# Designing an antibody Fv against mono-oxygenase ydhR

The target is ydhR, a bacterial mono-oxygenase. Its site is formed mainly by helices and loops, with a mix of aromatic, aliphatic and charged side chains.

Target sequence: MSSLKKVFVYTELQFSVPFEDVPWKKINEGIKKQEGFVRKTWLSGLNSGTVGGLYEFNSLESAQKFAWDYFPNEPRAFGVSFQTKLFDGEIVEAASRDMNSPHYD

Starting Fv: VH: EVQLVQSGAEVKKPGASVKVSCKASGYTITDYAMHWVRQAPGQGLEWIGYIYPFLGITTYRRKFQGRVTMTADTSTSTVYMELSSLRSEDTAVYYCARTKGMTQSLGYWGQGTLVTVSS VL: DVQVTQSPSSLSASVGDRVTITCRSSQSIKFFFSVDLLSWYLHKPGKAPQLLIYEADDRASGVPDRFSGSGSGTDFTLTISSLQPEDFATYYCQQFYNRPLTFGQGTKVEIK

This is the structural model for those sequences.
């Protein structure tokens, strides 16, 4: 696990507005500078009142730093619930390629 | 066009309660948080709390915890703030304010409701 | 609690003057590494406050371009490049990085 070169992080924040009112351009610039960050797909809840993302990191250490050390502090400041989950990106490679995942080109 | 129209001025005695309404139009009230802010005579702006009507989530400033209740009626697009156990220092203009977006800047304001607490 | 402190408390200026007001936060109010959670409002007696600037440097809809915001982290500035008669008012900064939401004490801009 400590040698993983691909880790996914799912995030969800229970405080959503219409996506045009999310400051995604500024957020993207900050996230792109984070250690180990590779790419993110934004997720907007259809009827869950949530906004979030699926992140790809190039190491377990960078993914954990983002998901455990950084992300939870921000939603707690707003007083809203949130979720983070980490996923092994290597063990699922063959299955993901068969589904044409862009994360395994 | 987003508009917030508040109920009229109130005169109350110490110990009573007041319930101020804020009728919203031009948007779906479950999409944004509604904040309440007051200004006492000669003072600056003071935040009371907010309600996010989607799930009825409320957050109150600690000094008002236990005295304030915020509710929403989505069928009438109206948000309410009730303040109990009124004191003379609760005399203020009370504003509802809708967020502009996720970062909780207060983009749209009601006209204000003067609440006067006097014996 | 995160506190924001404005300077000056009041100032006198003439129409056409360049005016600057500062707001200092007791801690960094930067969200997701890049979004400063600082807003500026204009408030006149008998009227509701008006949002001028959000996210430190973004002008709200309908706000004239003589108003601009700058700064990052803890130190922020509102600038009025050429003061107009309608700009005599009290200005407030506001943060909501952490509960409670707090306003600065206000800066009253008066005609000289």
């Amino acid at each position: 696990m400590s040698s993983l070169k691909k880790v996914f992080v799912y995030t969800e924040l229970q405080f959503s507005v219409p996506f045009e009112d999310v400051p995604w351009k500024k957020i993207n610039e900050g996230i792109k500078k984070q250690e180990g960050f590779v790419r993110k797909t934004w997720l907007s809840g259809l009827n869950s009142g949530t906004v979030g993302g699926l992140y790809e990191f190039n190491s377990l250490e960078s993914a954990q730093k983002f998901a455990w050390d950084y992300f939870p502090n921000e939603p707690r400041a707003f007083g809203v619930s949130f979720q983070t989950k980490l996923f092994d990106g290597e063990i699922v490679e063959a299955a993901s390629r068969d589904m044409n995942s862009p994360h395994y080109d | 066009e987003v508009q917030l129209v508040q109920s009229g001025a109130e005169v109350k005695k110490p110990g009573a309660s007041v319930k101020v309404s804020c009728k919203a139009s031009g948007y779906t009230i479950t999409d944004y948080a509604m904040h309440w802010v007051r200004q006492a005579p000669g003072q600056g702006l003071e935040w009371i709390g907010y309600i996010y009507p989607f799930l009825g989530i409320t957050t109150y400033r600690r000094k008002f915890q236990g005295r304030v209740t915020m509710t929403a009626d989505t069928s009438t697009s109206t948000v309410y703030m009730e303040l109990s156990s009124l004191r003379s220092e609760d005399t203020a203009v009370y504003y509802c304010a809708r967020t502009k977006g996720m970062t909780q800047s207060l983009g749209y304001w009601g006209q204000g409701t003067l609440v006067t607490v006097s014996s | 609690d995160v506190q924001v402190t404005q300077s000056p408390s009041s100032l006198s200026a003439s129409v056409g003057d360049r005016v600057t007001i500062t707001c200092r936060s007791s801690q960094s109010i930067k969200f997701f590494f890049s979004v400063d959670l600082l807003s500026w409002y204009l408030h006149k007696p008998g009227k509701a406050p008006q949002l001028l600037i959000y996210e430190a440097d973004d002008r709200a809809s309908g706000v004239p371009d003589r108003f601009s915001g700058s700064g990052s982290g803890t130190d922020f500035t509102l600038t009025i490049s050429s003061l107009q008669p309608e700009d005599f008012a009290t200005y407030y900064c506001q943060q909501f990085y952490n509960r409670p939401l707090t306003f600065g004490q206000g800066t009253k801009v008066e005609i000289k």

Binder residues carry H: for the heavy chain or L: for the light chain, and unprefixed residues belong to the target. Numbering is sequential along each chain, not an antibody scheme. All structures and effects here are a model's predictions, plausible but unverified by experiment. Each mutant is compared with the parent sequence, meaning the best design up to that point.

## The light chain at Lys26 and Ala77

I'd call L:E55Y, in CDR-L2, a heavy loser for predicted binding. L:Glu55 forms a salt bridge with Lys26, as do L:Asp57 and L:Asp58. With tyrosine there, the Fv cannot be placed reliably on the target, so there are no new contacts to interpret. A bulky, neutral ring may fit poorly in this acidic cluster. The parent sequence stands.

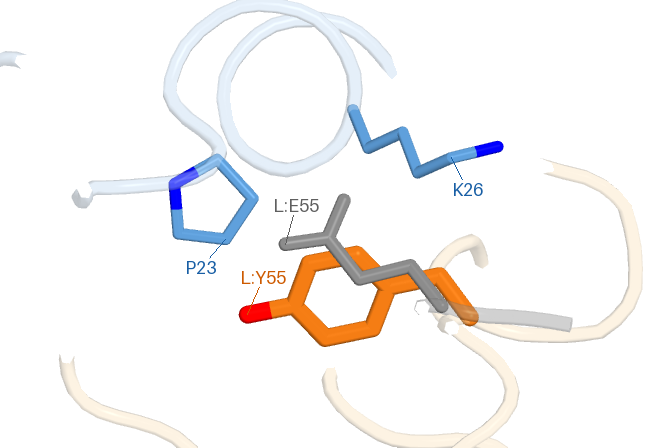
L:E55Y beside Pro23 and Lys26, with the old side chain gray, the new one orange and target residues blue. Only one of the repeated predictions is pictured each time, with dashes for its possible hydrogen bonds; the discussion ignores those that don't recur across predictions.

Should L:Y97E and L:R99Q be made together in CDR-L3, recognition of the target is predicted to improve. L:Tyr97 only grazes Glu74 and Ala77, and its replacement puts a negative charge near Glu74, which is normally unfavorable. L:Arg99 rests against Gly79 and shares a backbone hydrogen bond with Ala77, while glutamine lies against Ala77 and still bonds to its backbone. Elsewhere, L:Phe32 loses contact with Phe66. These contacts do not explain the gain, and neither replacement can be credited alone. Both enter the parent sequence.

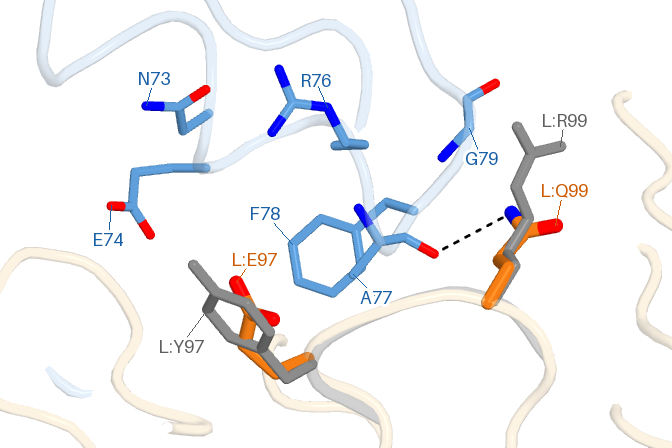
L:Y97E and L:R99Q with Glu74, Arg76, Ala77, Phe78 and Gly79.

For the L:E55Y variant of this new parent sequence, the interface is predicted to bind far worse. The glutamate here touches Pro23 and holds Lys26 by a backbone hydrogen bond and a salt bridge. Tyrosine again leaves the complex without a dependable arrangement, so the CDR-L3 changes do not rescue it, and it is dropped.

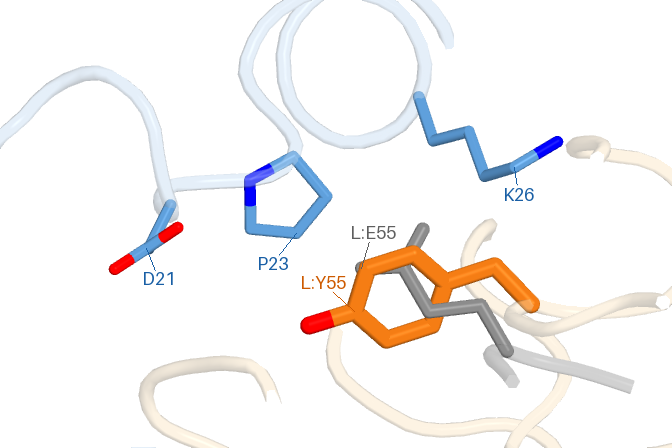
L:E55Y with Asp21, Pro23 and Lys26.

I'd call L:V35T with L:E55R a major loser for modelled binding. L:Val35, in CDR-L1, sits against Pro23, Lys26 and Ile27, while L:Glu55 pairs with the lysine. The mutant has no trustworthy placement. Threonine adds polarity to a largely nonpolar contact, and the long, positive arginine may repel Lys26, but their effects cannot be separated. Neither is kept.

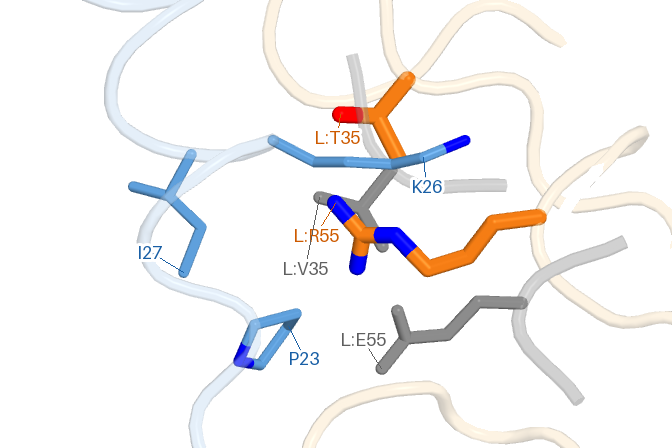
L:V35T and L:E55R with Pro23, Lys26 and Ile27.

## The heavy chain at Phe15 and Gly79

Should H:A33W be made in CDR-H1, recognition is expected to improve. Alanine makes no lasting contact, whereas tryptophan reaches Phe15 and Val17. H:Tyr52 gives up its contact with Phe15 and gains a hydrogen bond to Ser16, as do the backbones of H:Thr30 and H:Asp31. The large indole probably covers hydrophobic surface that a methyl group cannot reach. The replacement is carried forward.

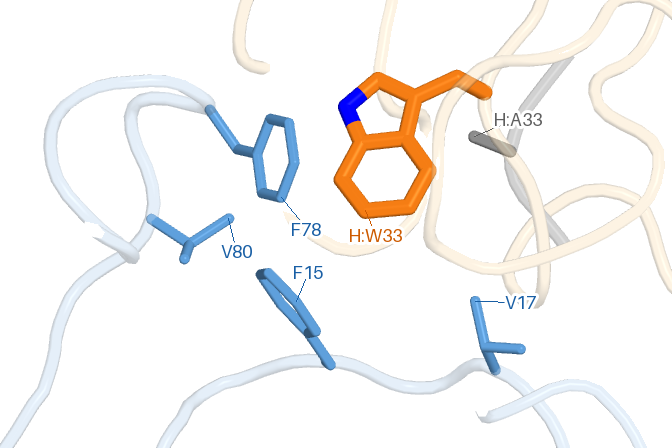
H:A33W with Phe15, Val17, Phe78 and Val80.

For the H:I57K variant, in CDR-H2, the modelled interface binds better. Isoleucine only brushes Gly79, while lysine settles against it. H:Trp33 now touches Phe78 and hydrogen-bonds to its backbone, and H:Tyr50 gains a bond to the Gly79 backbone. No salt bridge appears, so reach and flexibility may matter more than charge. Lysine joins the parent sequence.

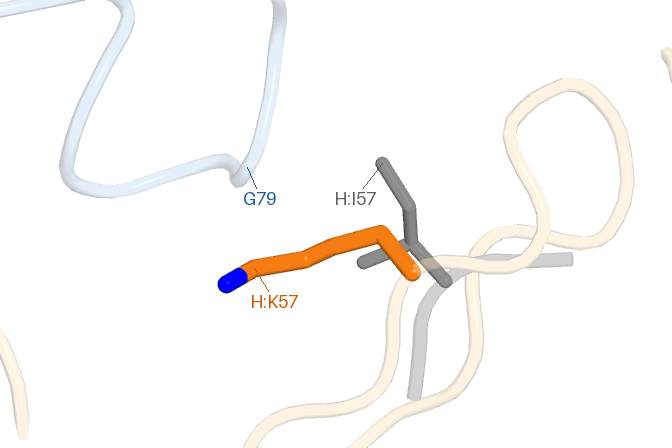
H:I57K beside Gly79.

I'd call H:K57R neutral for predicted binding. Arginine trades the lysine's packing for hydrogen bonds to Ser81 and the Gly79 backbone. Either long, positive side chain seems to serve, perhaps because new hydrogen bonds largely replace ones made with water. Lysine stays.

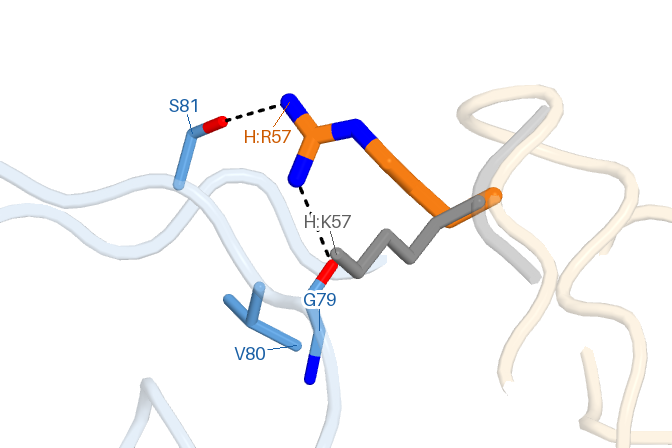
H:K57R with Gly79, Val80 and Ser81.

Should H:M102Y and H:Q104V be made in CDR-H3, recognition is predicted to deteriorate. Tyrosine keeps the methionine's contacts with Phe15, Val22 and Pro23 and its backbone bond to Asp21. It also reaches Ile27 and hydrogen-bonds to Glu74. Valine touches Phe78, as glutamine does. However, H:Trp33 and H:Tyr50 lose their bonds to the backbone of the Phe78–Gly79 segment. The pair may shift neighboring loops at a cost that outweighs the local gains, and it is set aside.

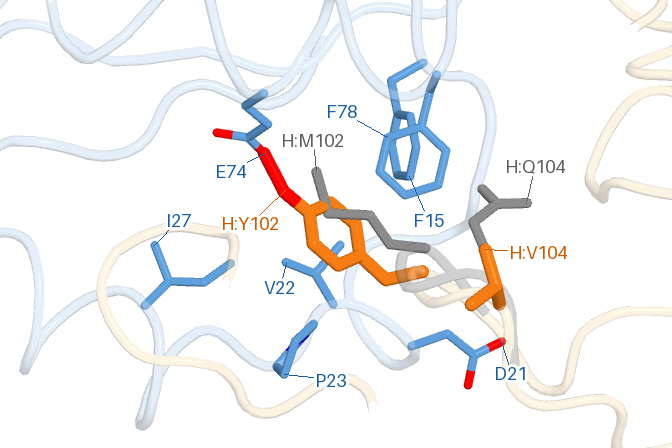
H:M102Y and H:Q104V with Phe15, Asp21, Val22, Pro23, Ile27, Glu74 and Phe78.

## CDR-L3, CDR-H2 and CDR-L1

For the L:P100T variant, in CDR-L3, the interface is computed to bind better. Neither residue has a stable contact with the target. Next door, though, L:Gln99 gains a backbone-to-backbone bond with Ala77 and contact with Phe78, and farther off H:Met102 reaches Val17. Against that, H:Trp33 lets go of Phe78 and H:Asp31 loses its bond to Ser16. The effect looks indirect: removing the proline ring may let the loop settle more comfortably. Threonine is carried forward.

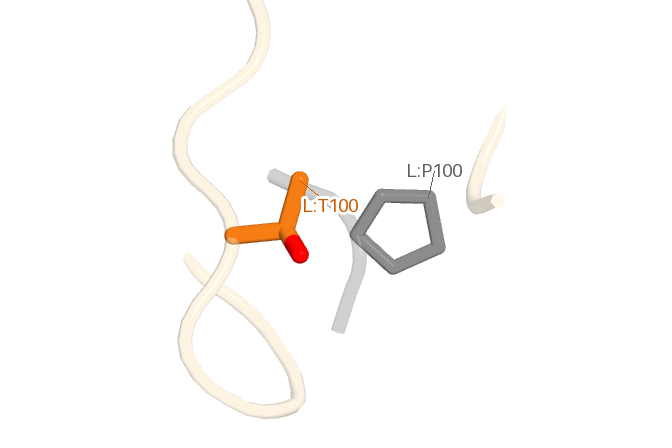
L:P100T, with no target residue near enough to draw.

I'd call H:T58A, in CDR-H2, neutral for expected binding. Neither side chain engages the target steadily, and the adjacent H:Lys57 merely exchanges packing against Gly79 for a hydrogen bond to its backbone. The parent sequence is unchanged.

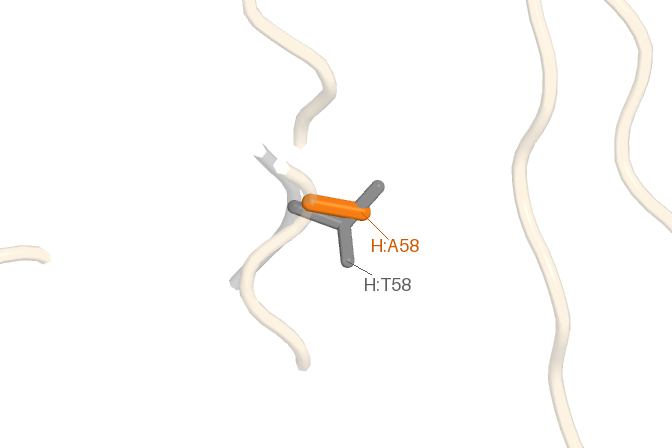
H:T58A, with no target residue in drawing range.

Should H:L55T in CDR-H2 and L:F32R in CDR-L1 be made, recognition is expected to deteriorate. H:Leu55 lies against Gln14 and Val80, but threonine scarcely reaches Gln14. L:Phe32 nestles among Leu13, Ile27, Tyr70, Phe71 and Glu74, with its backbone bonded to Tyr70 and Glu74, whereas arginine only skims Asn73. L:Phe33 also loses Gly30, Gln34 and Phe66, although L:Leu37 gains Phe78. A charged group probably suits this mostly hydrophobic pocket poorly, but the lost leucine may contribute too. Both replacements are dropped.

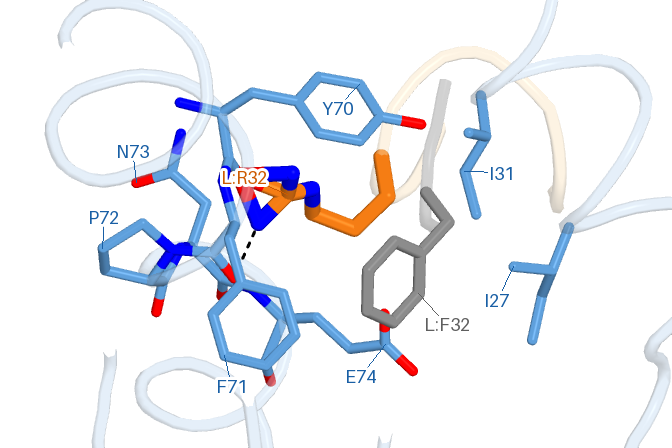
L:F32R with Ile27, Tyr70, Phe71, Asn73 and Glu74.

## Side chains facing Lys26 and Pro18

For the L:E55D variant, the predicted interface binds about as well as before. Aspartate keeps the backbone hydrogen bond to Lys26 but lacks the salt bridge, and L:Val35 slips away from Pro23. That particular salt bridge thus appears dispensable. Set beside the tyrosine and arginine mutants, this suggests that modest size, negative charge or both are what count. Glutamate stays.

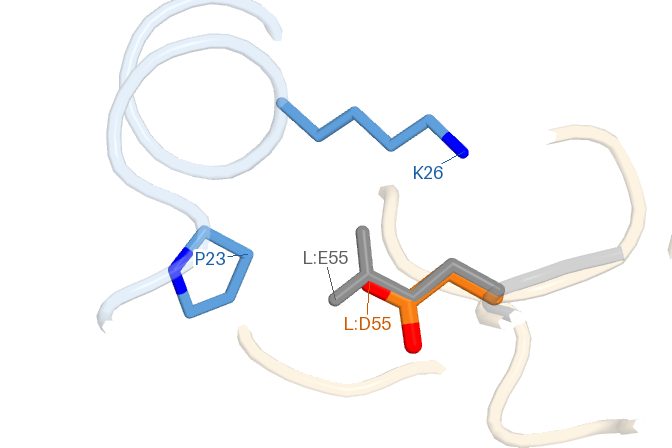
L:E55D with Pro23 and Lys26.

I'd call H:D31R, in CDR-H1, neutral for modelled binding. Arginine preserves the aspartate's contact with Pro18 and adds a hydrogen bond to the Ser16 backbone. Charge seems to matter little here, and the replacement is not adopted.

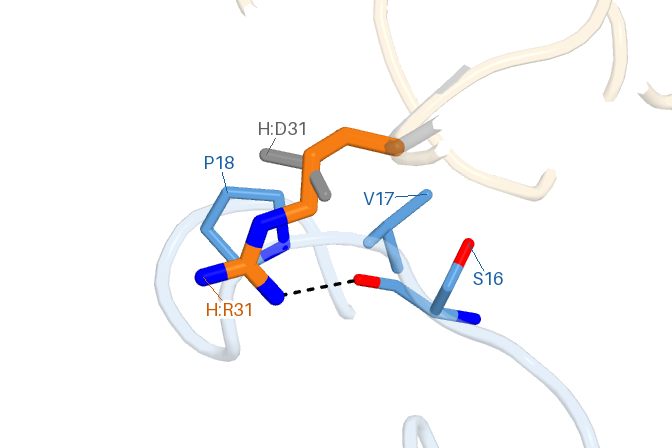
H:D31R with Ser16, Val17 and Pro18.

Should H:D31F be made, recognition is predicted to continue essentially unaltered. The ring touches Ser16 as well as Pro18, while H:Met102 loses its backbone bond with Asp21. Acidic, basic and aromatic side chains all meet Pro18, which may explain the tolerance. The parent sequence keeps aspartate.

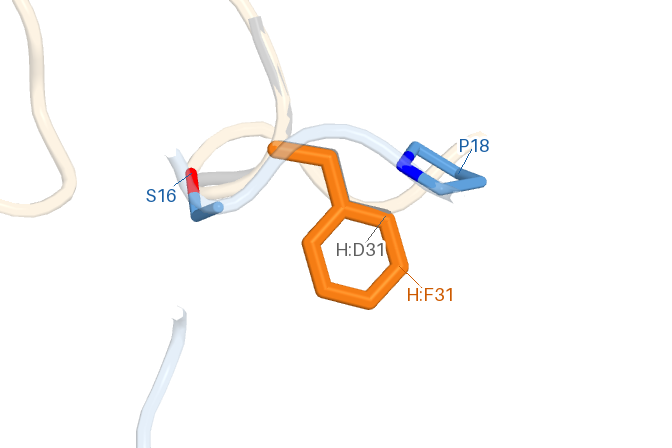
H:D31F with Ser16 and Pro18.

## The light chain around Phe78

For the variant combining L:F31R in CDR-L1 with L:F96L in CDR-L3, the interface is predicted to bind far worse. L:Phe31 lies against Glu74 and Phe78, whereas arginine hardly meets Glu74 despite their opposite charges. L:Leu96 retains the original contact with Phe78. H:Met102 loses Val17 and its bond to Asp21, and L:Phe32 loses its bond to Tyr70. New contacts from H:Asp31, H:Trp33 and L:Phe32 do not compensate. Thinner aromatic packing around Phe78 is a plausible cause, though neither replacement is tested alone. Neither is kept.

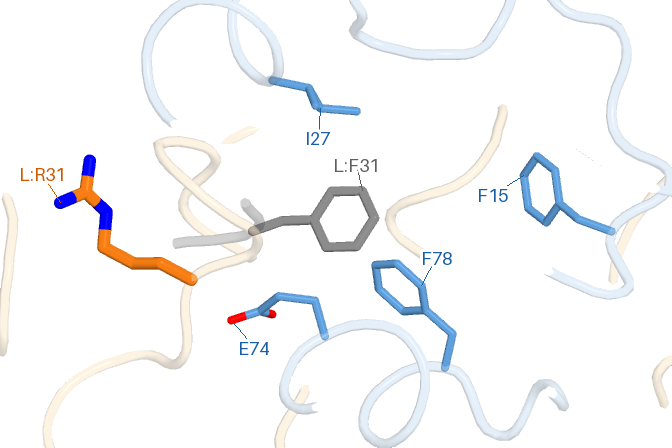
L:F31R with Phe15, Ile27, Glu74 and Phe78.

I'd call L:L101A, in CDR-L3, neutral for computed binding. Neither leucine nor alanine makes a persistent contact with the target, which probably explains why shortening the side chain changes little. Leucine stays.

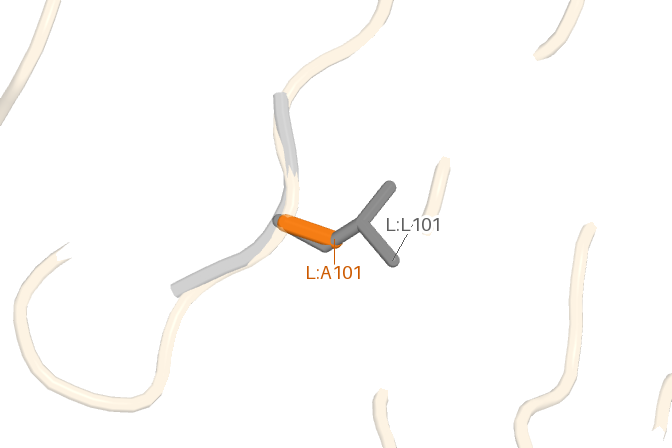
L:L101A, with no target residue close enough to show.

## The interface as a whole

The best design carries H:A33W, H:I57K, L:Y97E, L:R99Q and L:P100T. It is predicted to bind far better than the starting Fv, and its interface is modelled with confidence.

Final Fv: VH: EVQLVQSGAEVKKPGASVKVSCKASGYTITDYWMHWVRQAPGQGLEWIGYIYPFLGKTTYRRKFQGRVTMTADTSTSTVYMELSSLRSEDTAVYYCARTKGMTQSLGYWGQGTLVTVSS VL: DVQVTQSPSSLSASVGDRVTITCRSSQSIKFFFSVDLLSWYLHKPGKAPQLLIYEADDRASGVPDRFSGSGSGTDFTLTISSLQPEDFATYYCQQFENQTLTFGQGTKVEIK

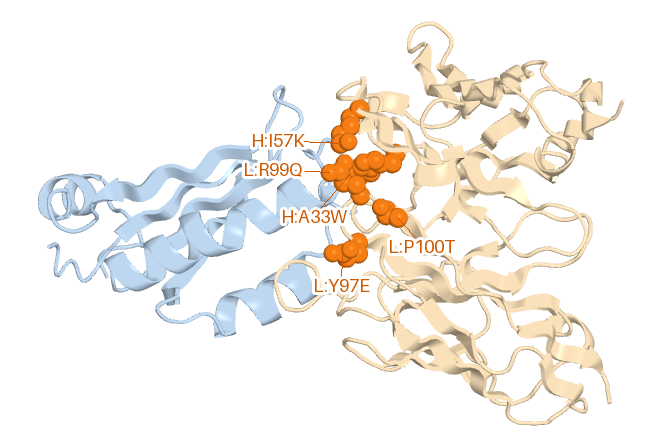
The whole final complex, with the target pale blue, the binder pale orange and side chains that differ from the start as orange spheres.

The predictions favor aromatic side chains on the target's hydrophobic patches: H:Trp33 on Phe15 and Val17, L:Phe32 and L:Phe33 against the helices, and L:Phe31 and L:Phe96 on Phe78. Of these, only the tryptophan is tested in isolation. Nonpolar H:Met102, H:Leu55 and L:Val35 extend the packing.

Among polar residues, they favor an acidic cluster around Lys26, with glutamate or aspartate at L:55, and lysine or arginine at H:57 beside Gly79. In CDR-L3 they prefer threonine to proline at L:100, along with L:Glu97 and L:Gln99 as a pair. H:31, H:58 and L:101 tolerate the replacements tried.

The predictions weigh against tyrosine at L:55 and against the combinations that put arginine at L:55, L:31 or L:32. They also disfavor H:M102Y with H:Q104V, where extra local contacts come with lost hydrogen bonds to the target's backbone at Phe78 and Gly79.